# A nanobody against an HTH AsnC-type domain-containing protein

Target, an HTH AsnC-type domain-containing protein: MDKFDWQIIQALQRNGRLTNQEIGDTIGLSASQCSRRRQVLEQKGIILGYTARILPQALGIQVMAMVHVNLSTHGAVSKQAFQDLIECEDQIQEAFSLSGDADYMLKVVAENLEQLSHFVTERLLACDFIGHIKSYIVLKNFKQTNQIMIKPKFS

Starting nanobody: QVQLVESGGGLVQTGDSLRLSCAASGRTYIIVIEGWFRQAPGKERELVAAIDLSLGKTYYADFAKGRFTISRDNAKNMLYLRMSSLKPEDTAVYYCAAAKRSLYDLLPEEFDYWGQGTQVTVSS

Here is the predicted structure of the unmutated complex.
């Protein structure tokens, strides 16, 4: 990846709907050069894709929680079962393995607190491989971005 | 990975009640939606009722509202359909079905796992 590739990535992270002409005008490349570089970045898996960002409240989502999970038993079977659960639950938007006291952290969304409570008690805690859950209700979202603006080292 | 087995079908008379059961086994923790479908001879498979286990919401076809009740015993991994005030037109093979994700339209083609079905026959 070179400086021009980084400039293309910066532009697209700010506005994924930019045309190759618009990008090229900003960074000093032709539209065709931008198109080729963009295709290479996509093919290499550096650009993972393009998506729309949607206001959660417009879809009836009014609650978000950070849910810490400890498994009741540790082993390949329990870890695989938990990973399978994460994969099929659309209310789980993000899932992370942690190095601290909790085994995992989940970002969970729901229509309301009653639905969140159902999800925690009737779905998560109903699984015998889940031992302990601690939920933190998000009161306000101050910042949420997928942009990575830290400049890489060039080769 | 998930097996579904229906039971409780049979021959009953108009006005009778019947409870169908569906036992789920295997990797049941991947199931998000469970439901009942039915298929009469020469007709397409149609939704009777479903539960979204993640959202805790239930859904009923119009013909089932007021007569049929879907319920679940989470400890036993058992899905039930209680059918009351049965009519000859309820005669069909009833299928238990499950999906690995939330479904928008609850169409048969969206369900990942199916039981073999249990026959319900309602005589006049």
């Amino acid at each position: 990846m070179d400086k021009f590739d980084w400039q293309i990535i910066q532009a697209l992270q700010r506005n994924g709907r930019l045309t190759n002409q618009e990008i090229g005008d900003t960074i000093g490349l032709s539209a065709s050069q931008c198109s080729r570089r963009r295709q290479v970045l996509e093919q290499k898996g550096i650009i993972l894709g393009y998506t729309a960002r949607i206001l959660p409240q417009a879809l009836g989502i009014q609650v978000m929680a950070m849910v810490h999970v400890n498994l009741s038993t540790h082993g390949a079977v329990s870890k695989q079962a938990f990973q399978d659960l994460i994969e099929c639950e659309d209310q789980i938007q993000e899932a992370f393995s942690l190095s601290g006291d909790a085994d995992y952290m989940l970002k969970v969304v729901a229509e309301n607190l009653e639905q969140l409570s159902h999800f925690v008690t009737e779905r998560l805690l109903a699984c015998d491989f889940i031992g302990h859950i601690k939920s933190y209700i998000v009161l306000k979202n101050f910042k949420q971005t997928n942009q990575i603006m830290i400049k890489p080292k060039f080769s | 990975q998930v097996q579904l087995v229906e039971s409780g079908g049979g021959l009953v008379q108009t006005g009778d009640s019947l409870r169908l059961s569906c036992a789920a086994s295997g990797r049941t923790y991947i199931i998000v939606i469970e439901g009942w479908f039915r298929q009469a001879p020469g007709k397409e498979r149609e939704l009777v009722a479903a539960i979204d286990l993640s959202l805790g919401k239930t859904y009923y076809a119009d013909f089932a509202k007021g007569r049929f009740t879907i319920s679940r015993d989470n400890a036993k991994n058992m899905l039930y359909l209680r059918m009351s005030s049965l009519k000859p037109e309820d005669t069909a093979v009833y299928y238990c079905a499950a999906a690995k994700r939330s479904l928008y339209d609850l169409l048969p083609e969206e369900f990942d796992y199916w039981g073999q079905g249990t026959q319900v026959t309602v005589s006049s």

The target site comprised helical residues (Ala81, Asp84, Leu85, Cys88, Gln115, His118, Phe119, Glu122, Arg123) and loop residues (Glu89, Asp90, Gln91, Glu111, Cys127, Phe129). The nanobody's CDR1 lay mainly along Ala81 to Cys88, while CDR2 reached from Glu89 to the helix bearing His118. Numbering is sequential along each chain, not by an antibody scheme.

Binding was never measured, and all structures and effects described here were computed. Each step was compared with the parent, the best design up to that point. Mutations always refer to the nanobody.

## Contacts at Cys88, Glu89 and Phe129

Step 1, Arg101→Val in CDR3, was computed to be strongly unfavorable. The arginine had only grazed target Cys88, yet the variant had no reliable pose. So slight a contact did not explain the loss.

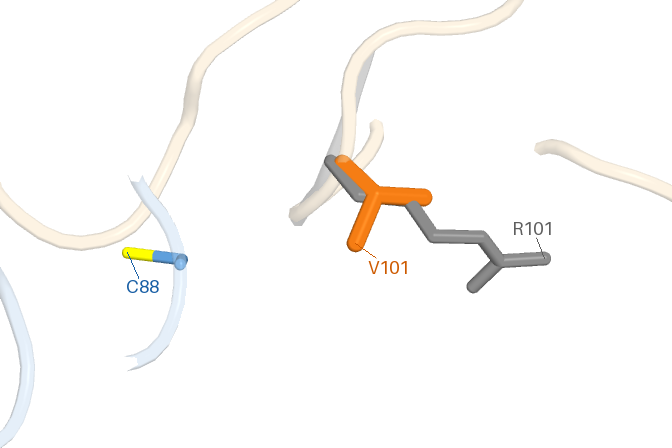
Arg101→Val near Cys88, with the variant laid onto the parent's pose, the old side chain gray, the new one orange and target residues blue. Only one of the repeated predictions is pictured each time, with dashes for its possible hydrogen bonds; the text goes by what most predictions agree on, which may be fewer bonds.

In step 2, Ser54→Lys in CDR2 was predicted to diminish binding sharply. Serine had hydrogen-bonded to target Glu89 and rested against Phe119. Lysine could in principle pair with glutamate, but no dependable complex emerged, perhaps for lack of room.

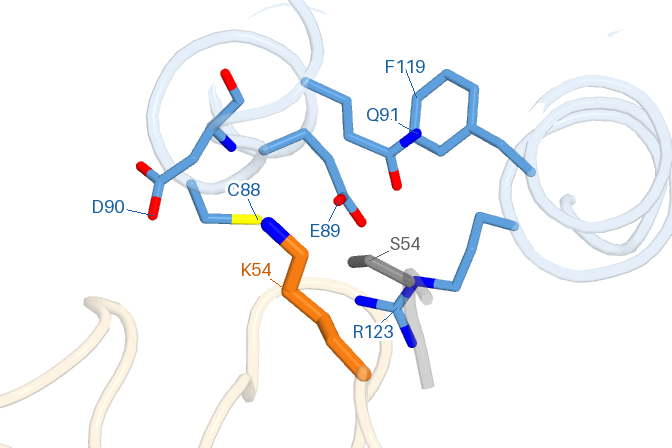
Ser54→Lys among target Glu89, Gln91, Phe119 and Arg123.

With Tyr29→Leu in CDR1, step 3 was predicted to bind far more weakly. The tyrosine had covered target Ala81, Asp84 and Phe129, whereas the leucine variant could not be placed with confidence. Greasy character alone seemed a poor substitute for a flat ring.

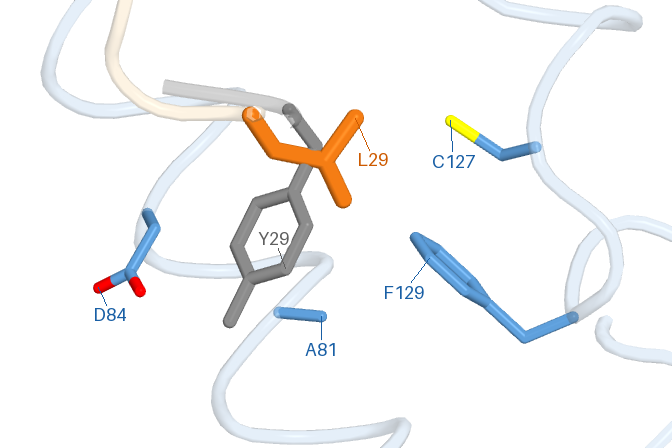
Tyr29→Leu beside target Ala81, Asp84 and Phe129.

## CDR2 between Glu89 and the His118 helix

Step 4, Gly56→Asn, was predicted to be beneficial and gave a new parent. Glycine's backbone hydrogen bond to target His118 gave way to packing by asparagine. Nearby, Ser54 gained a hydrogen bond to target Arg123, and the Leu55 backbone gained one to Gln115, suggesting a better-seated loop.

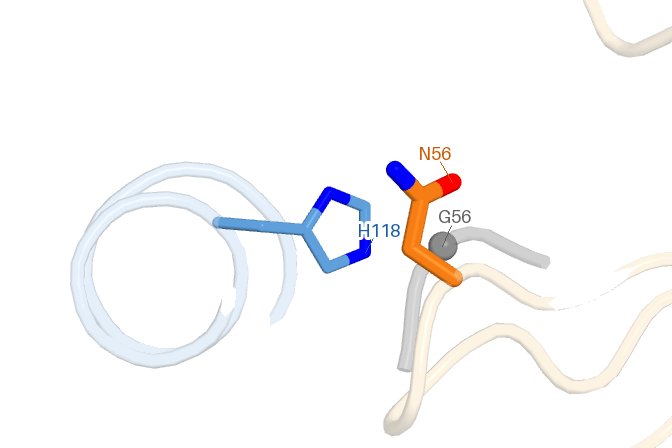
Gly56→Asn against target His118.

Ser54→Gln, step 5, made the modelled interaction much weaker. The parent's serine now bridged target Glu89 and Arg123 beside Phe119. Glutamine can also donate and accept hydrogen bonds, but it reaches farther, and its pose was uncertain.

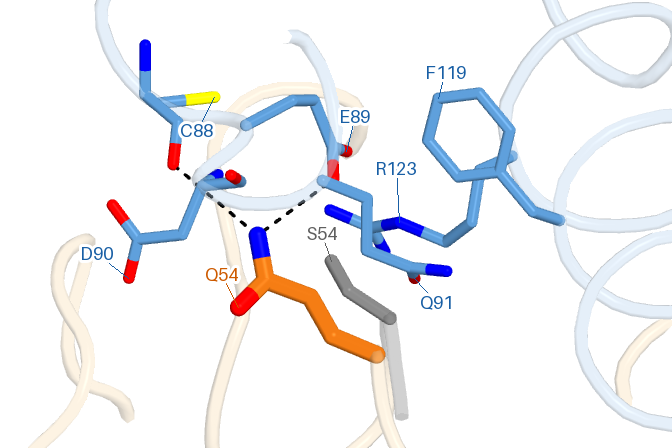
Ser54→Gln near target Glu89, Phe119 and Arg123.

Step 6 combined Leu53→Phe/Ser54→Thr and was computed to be highly unfavorable. Leu53 had leaned on target Arg123 and bonded through its backbone to His118, next to the serine's bridge. No trustworthy pose remained, and this step could not separate the two mutations.

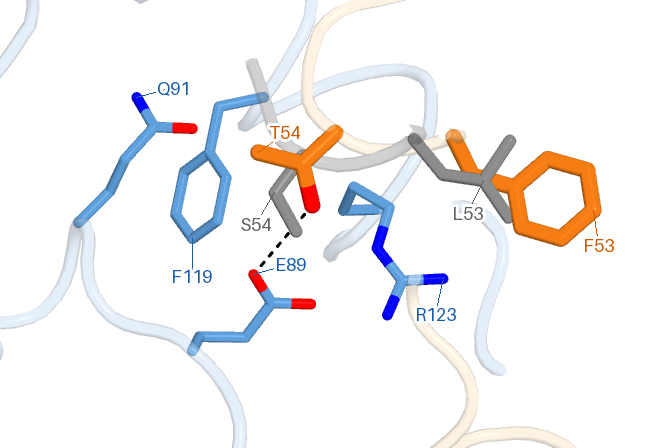
Leu53→Phe/Ser54→Thr, showing position 54 with target Glu89, Phe119 and Arg123.

Ser54→Asn in step 7 was predicted to be severely deleterious. Though shorter than glutamine, this amide also yielded no convincing complex, and was probably still too large for the space between target Glu89 and Arg123.

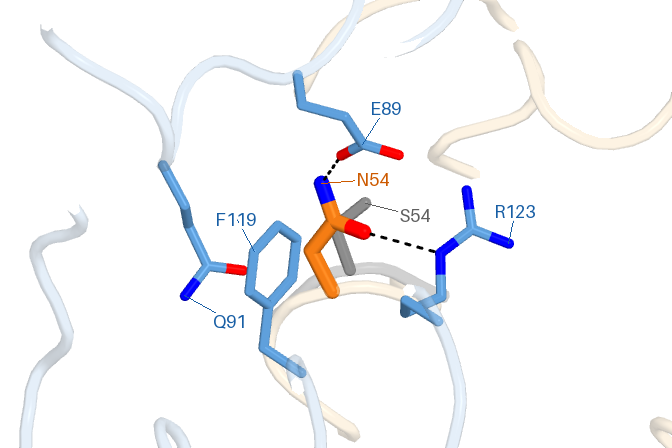
Ser54→Asn facing target Glu89, Phe119 and Arg123.

Step 8, Ser54→Thr alone, was predicted to diminish binding greatly. Threonine kept the hydroxyl that had served target Glu89 and Arg123 and added only a methyl group, yet the pose became unreliable. Either the space or the loop's shape apparently excluded a branched residue. This mutation could account for step 6, leaving Phe53 unjudged.

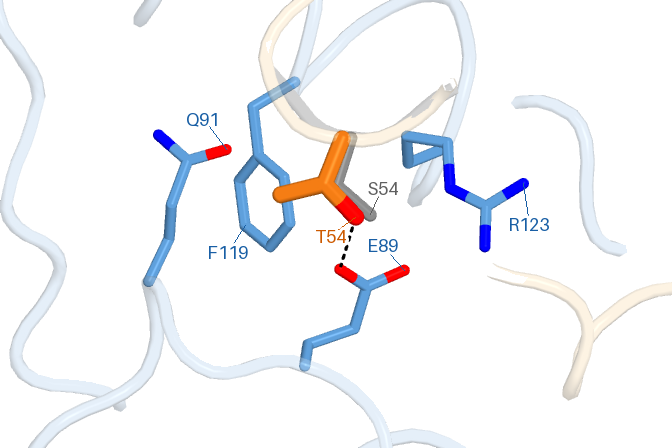
Ser54→Thr beside target Glu89, Phe119 and Arg123.

For Leu55→Arg, step 9, the modelled interaction got stronger, and the variant became the parent. Arginine preserved leucine's packing on target Gln91 and its backbone bond to Gln115, while adding packing on Gln115. A long side chain with a charged tip plausibly suited this polar surface near Asp90.

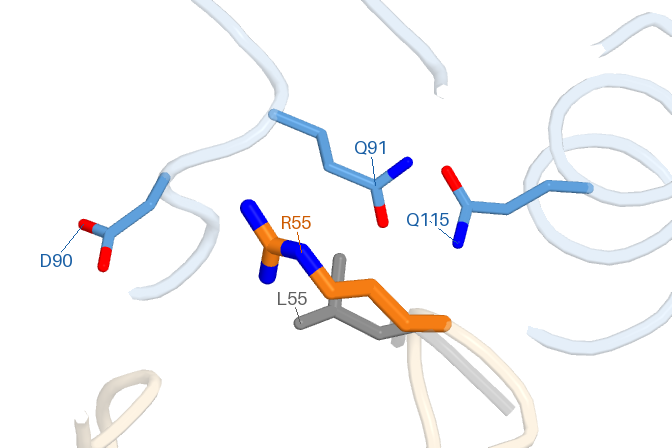
Leu55→Arg with target Asp90, Gln91 and Gln115.

## The Phe129 patch and the Gln91 surface

Step 10, Tyr29→Phe/Ile33→Thr, was predicted to boost binding, and both mutations were carried forward. Phenylalanine retained the parent's contacts with target Ala81 and Phe129, reached Leu85, and formed a backbone hydrogen bond to Arg123. Shedding the hydroxyl may have let the ring settle into this nonpolar patch. Neither residue at position 33 touched the target steadily, but an indirect contribution could not be excluded.

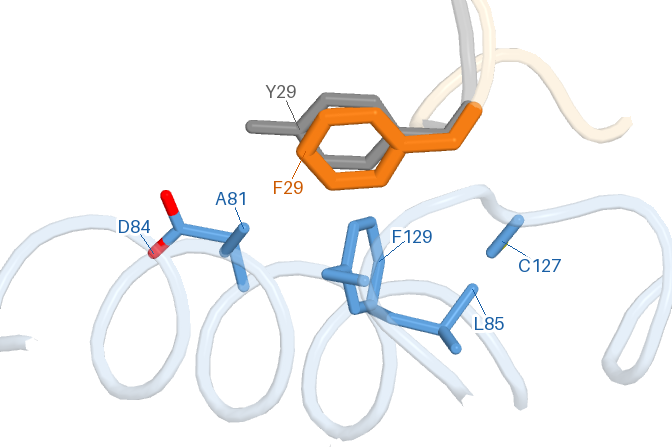
Tyr29→Phe among target Ala81, Leu85 and Phe129.

Phe29→Ile/Asn56→Tyr, step 11, was predicted to bind much more weakly. Isoleucine kept target Leu85 and Phe129 but lost Ala81 and the Arg123 bond, while tyrosine packed on His118 as asparagine had. The nanobody also lost the contacts of Ile30 with Cys88 and Arg55 with Gln91, and the bond from Ser54 to Arg123. Removal of the ring at 29 was a plausible cause, though not an isolated one.

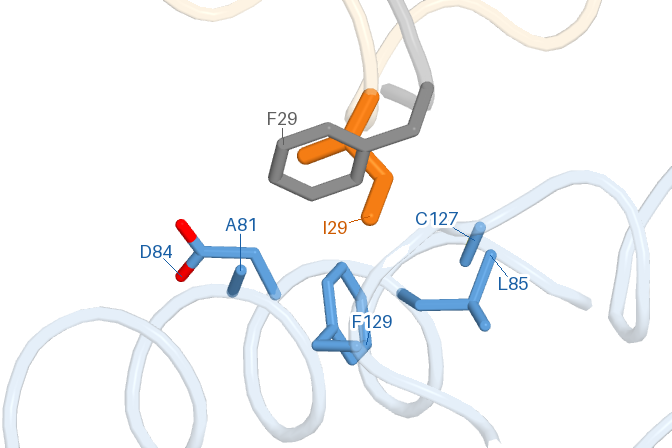
Phe29→Ile beside target Ala81, Leu85 and Phe129.

In step 12, Arg55→Asn/Lys100→Arg was computed to be markedly unfavorable. In the current parent, Arg55 also formed a salt bridge with target Asp90. The short, neutral asparagine lost that bridge and merely brushed Gln91, Gln115 and His118, while Ser54 lost its Phe119 packing and Arg123 bond. Position 100, in CDR3, skimmed Cys88 with either side chain.

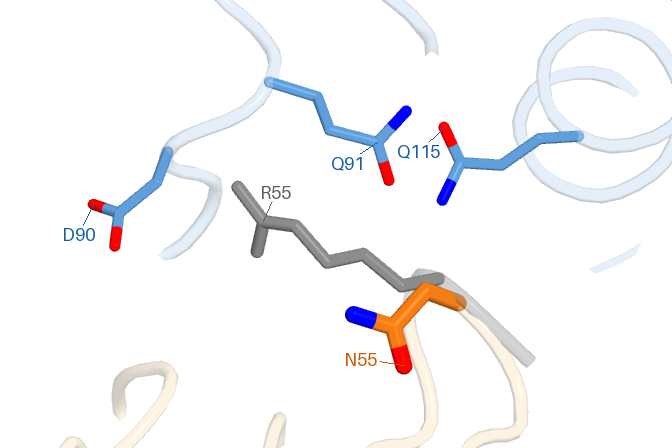
Arg55→Asn near target Asp90, Gln91 and Gln115.

Step 13 paired Arg55→Asn/Arg101→Lys, and the modelled interaction weakened substantially. Asparagine kept only the packing on target Gln115, and Ser54 again lost its bond to Arg123. Lys101, like the arginine, scarcely met Cys88. The mutation shared with step 12 was the likelier cause, although it was never tested alone.

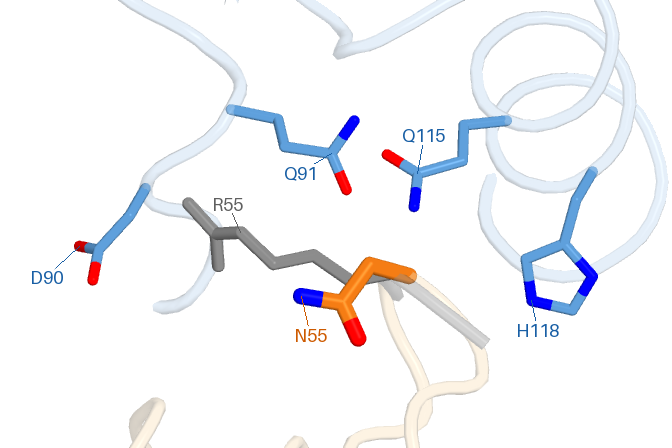
Arg55→Asn with target Asp90, Gln91, Gln115 and His118.

## CDR1 along the Cys88 helix, and its CDR2 neighbor

Val32→Leu, step 14, was predicted to be strongly deleterious. Leucine kept valine's contact with target Cys88 and extended to Glu89, but Ile30 lost Cys88 and Ser54 lost Phe119. The extra bulk seemed to displace its neighbors.

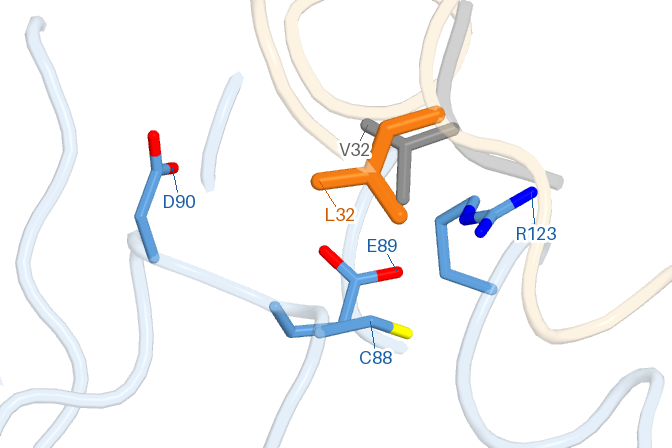
Val32→Leu against target Cys88 and Glu89.

Step 15, Ile30→Leu, was predicted to be neutral, so the parent stood. Leucine maintained the packing on target Cys88 and added Asp84, a charged residue that probably offered it little. Either isomer appeared to fit.

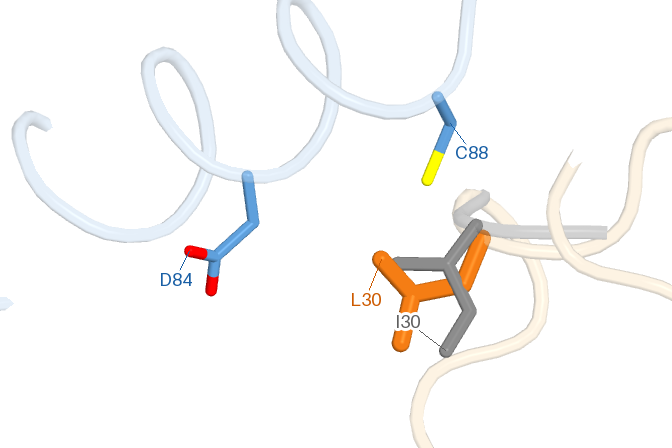
Ile30→Leu beside target Asp84 and Cys88.

Phe29→Arg in step 16 was predicted to diminish binding considerably. Arginine held on to target Phe129 but gave up Ala81, Leu85 and the backbone bond to Arg123, and Ile30 slipped off Cys88. A flexible, charged chain presumably filled the nonpolar patch less well than the ring.

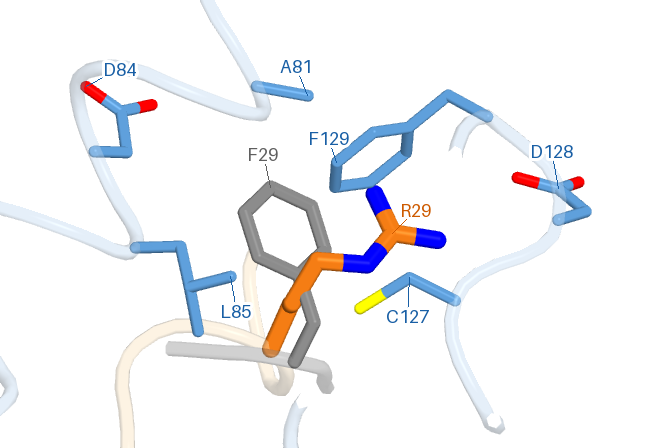
Phe29→Arg among target Ala81, Asp84, Leu85 and Phe129.

Step 17, Arg27→Asn/Ser54→Arg, was computed to be heavily unfavorable. It removed the charge that had paired with target Asp84 and put a bulky cation where serine had bridged Glu89 and Arg123. No credible pose resulted. Given the other substitutions at 54, that mutation may have sufficed, so the cost of losing Arg27 stayed unknown.

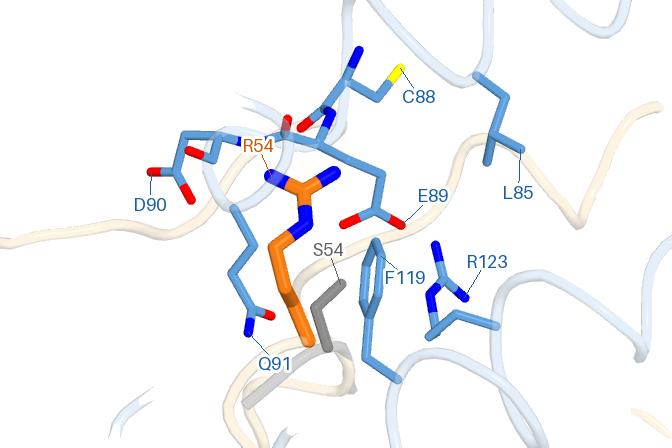
Ser54→Arg near target Glu89, Phe119 and Arg123, with the variant laid onto the parent's pose.

## The complete interface

The best design came from step 10 and carried Tyr29→Phe/Ile33→Thr/Leu55→Arg/Gly56→Asn. It was predicted to bind far more tightly than the starting nanobody, with a confidently modelled interface.

Final nanobody: QVQLVESGGGLVQTGDSLRLSCAASGRTFIIVTEGWFRQAPGKERELVAAIDLSRNKTYYADFAKGRFTISRDNAKNMLYLRMSSLKPEDTAVYYCAAAKRSLYDLLPEEFDYWGQGTQVTVSS

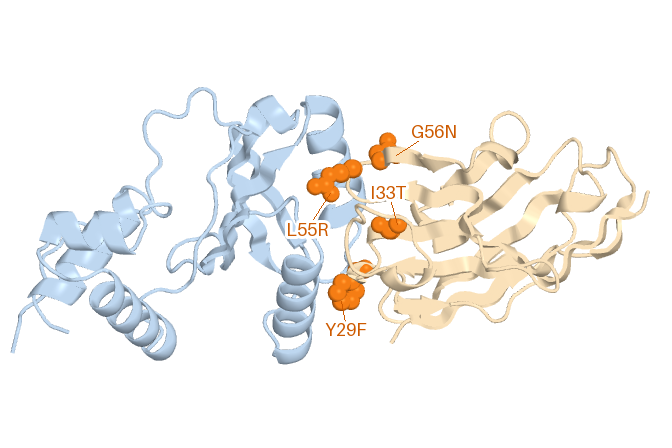
The final complex, with the target pale blue, the nanobody pale orange and side chains that differ from the start as orange spheres.

## What the target wanted

In CDR1, the predictions favored an aromatic ring at 29, with phenylalanine lying on target Ala81, Leu85 and Phe129. Target Cys88 was best met by a compact valine at 32 and either isoleucine or leucine at 30. In CDR2, they favored serine at 54 between target Glu89 and Arg123, a long cationic arginine at 55 toward Asp90, Gln91 and Gln115, and asparagine at 56 against His118.

Around this core, nanobody Arg27 and Lys57 formed salt bridges with target Asp84 and Glu111, and framework Asn74 hydrogen-bonded to Glu122. The backbones of Ile31 and Leu53 bonded to target Arg123 and His118. None of these contacts was tested in isolation.

The predictions argued against anything larger than serine at 54, aliphatic or charged residues at 29, added bulk at 32 and, less directly, a short neutral residue at 55. They also disfavored valine at 101, showing that a residue with almost no target contact was not necessarily free to change.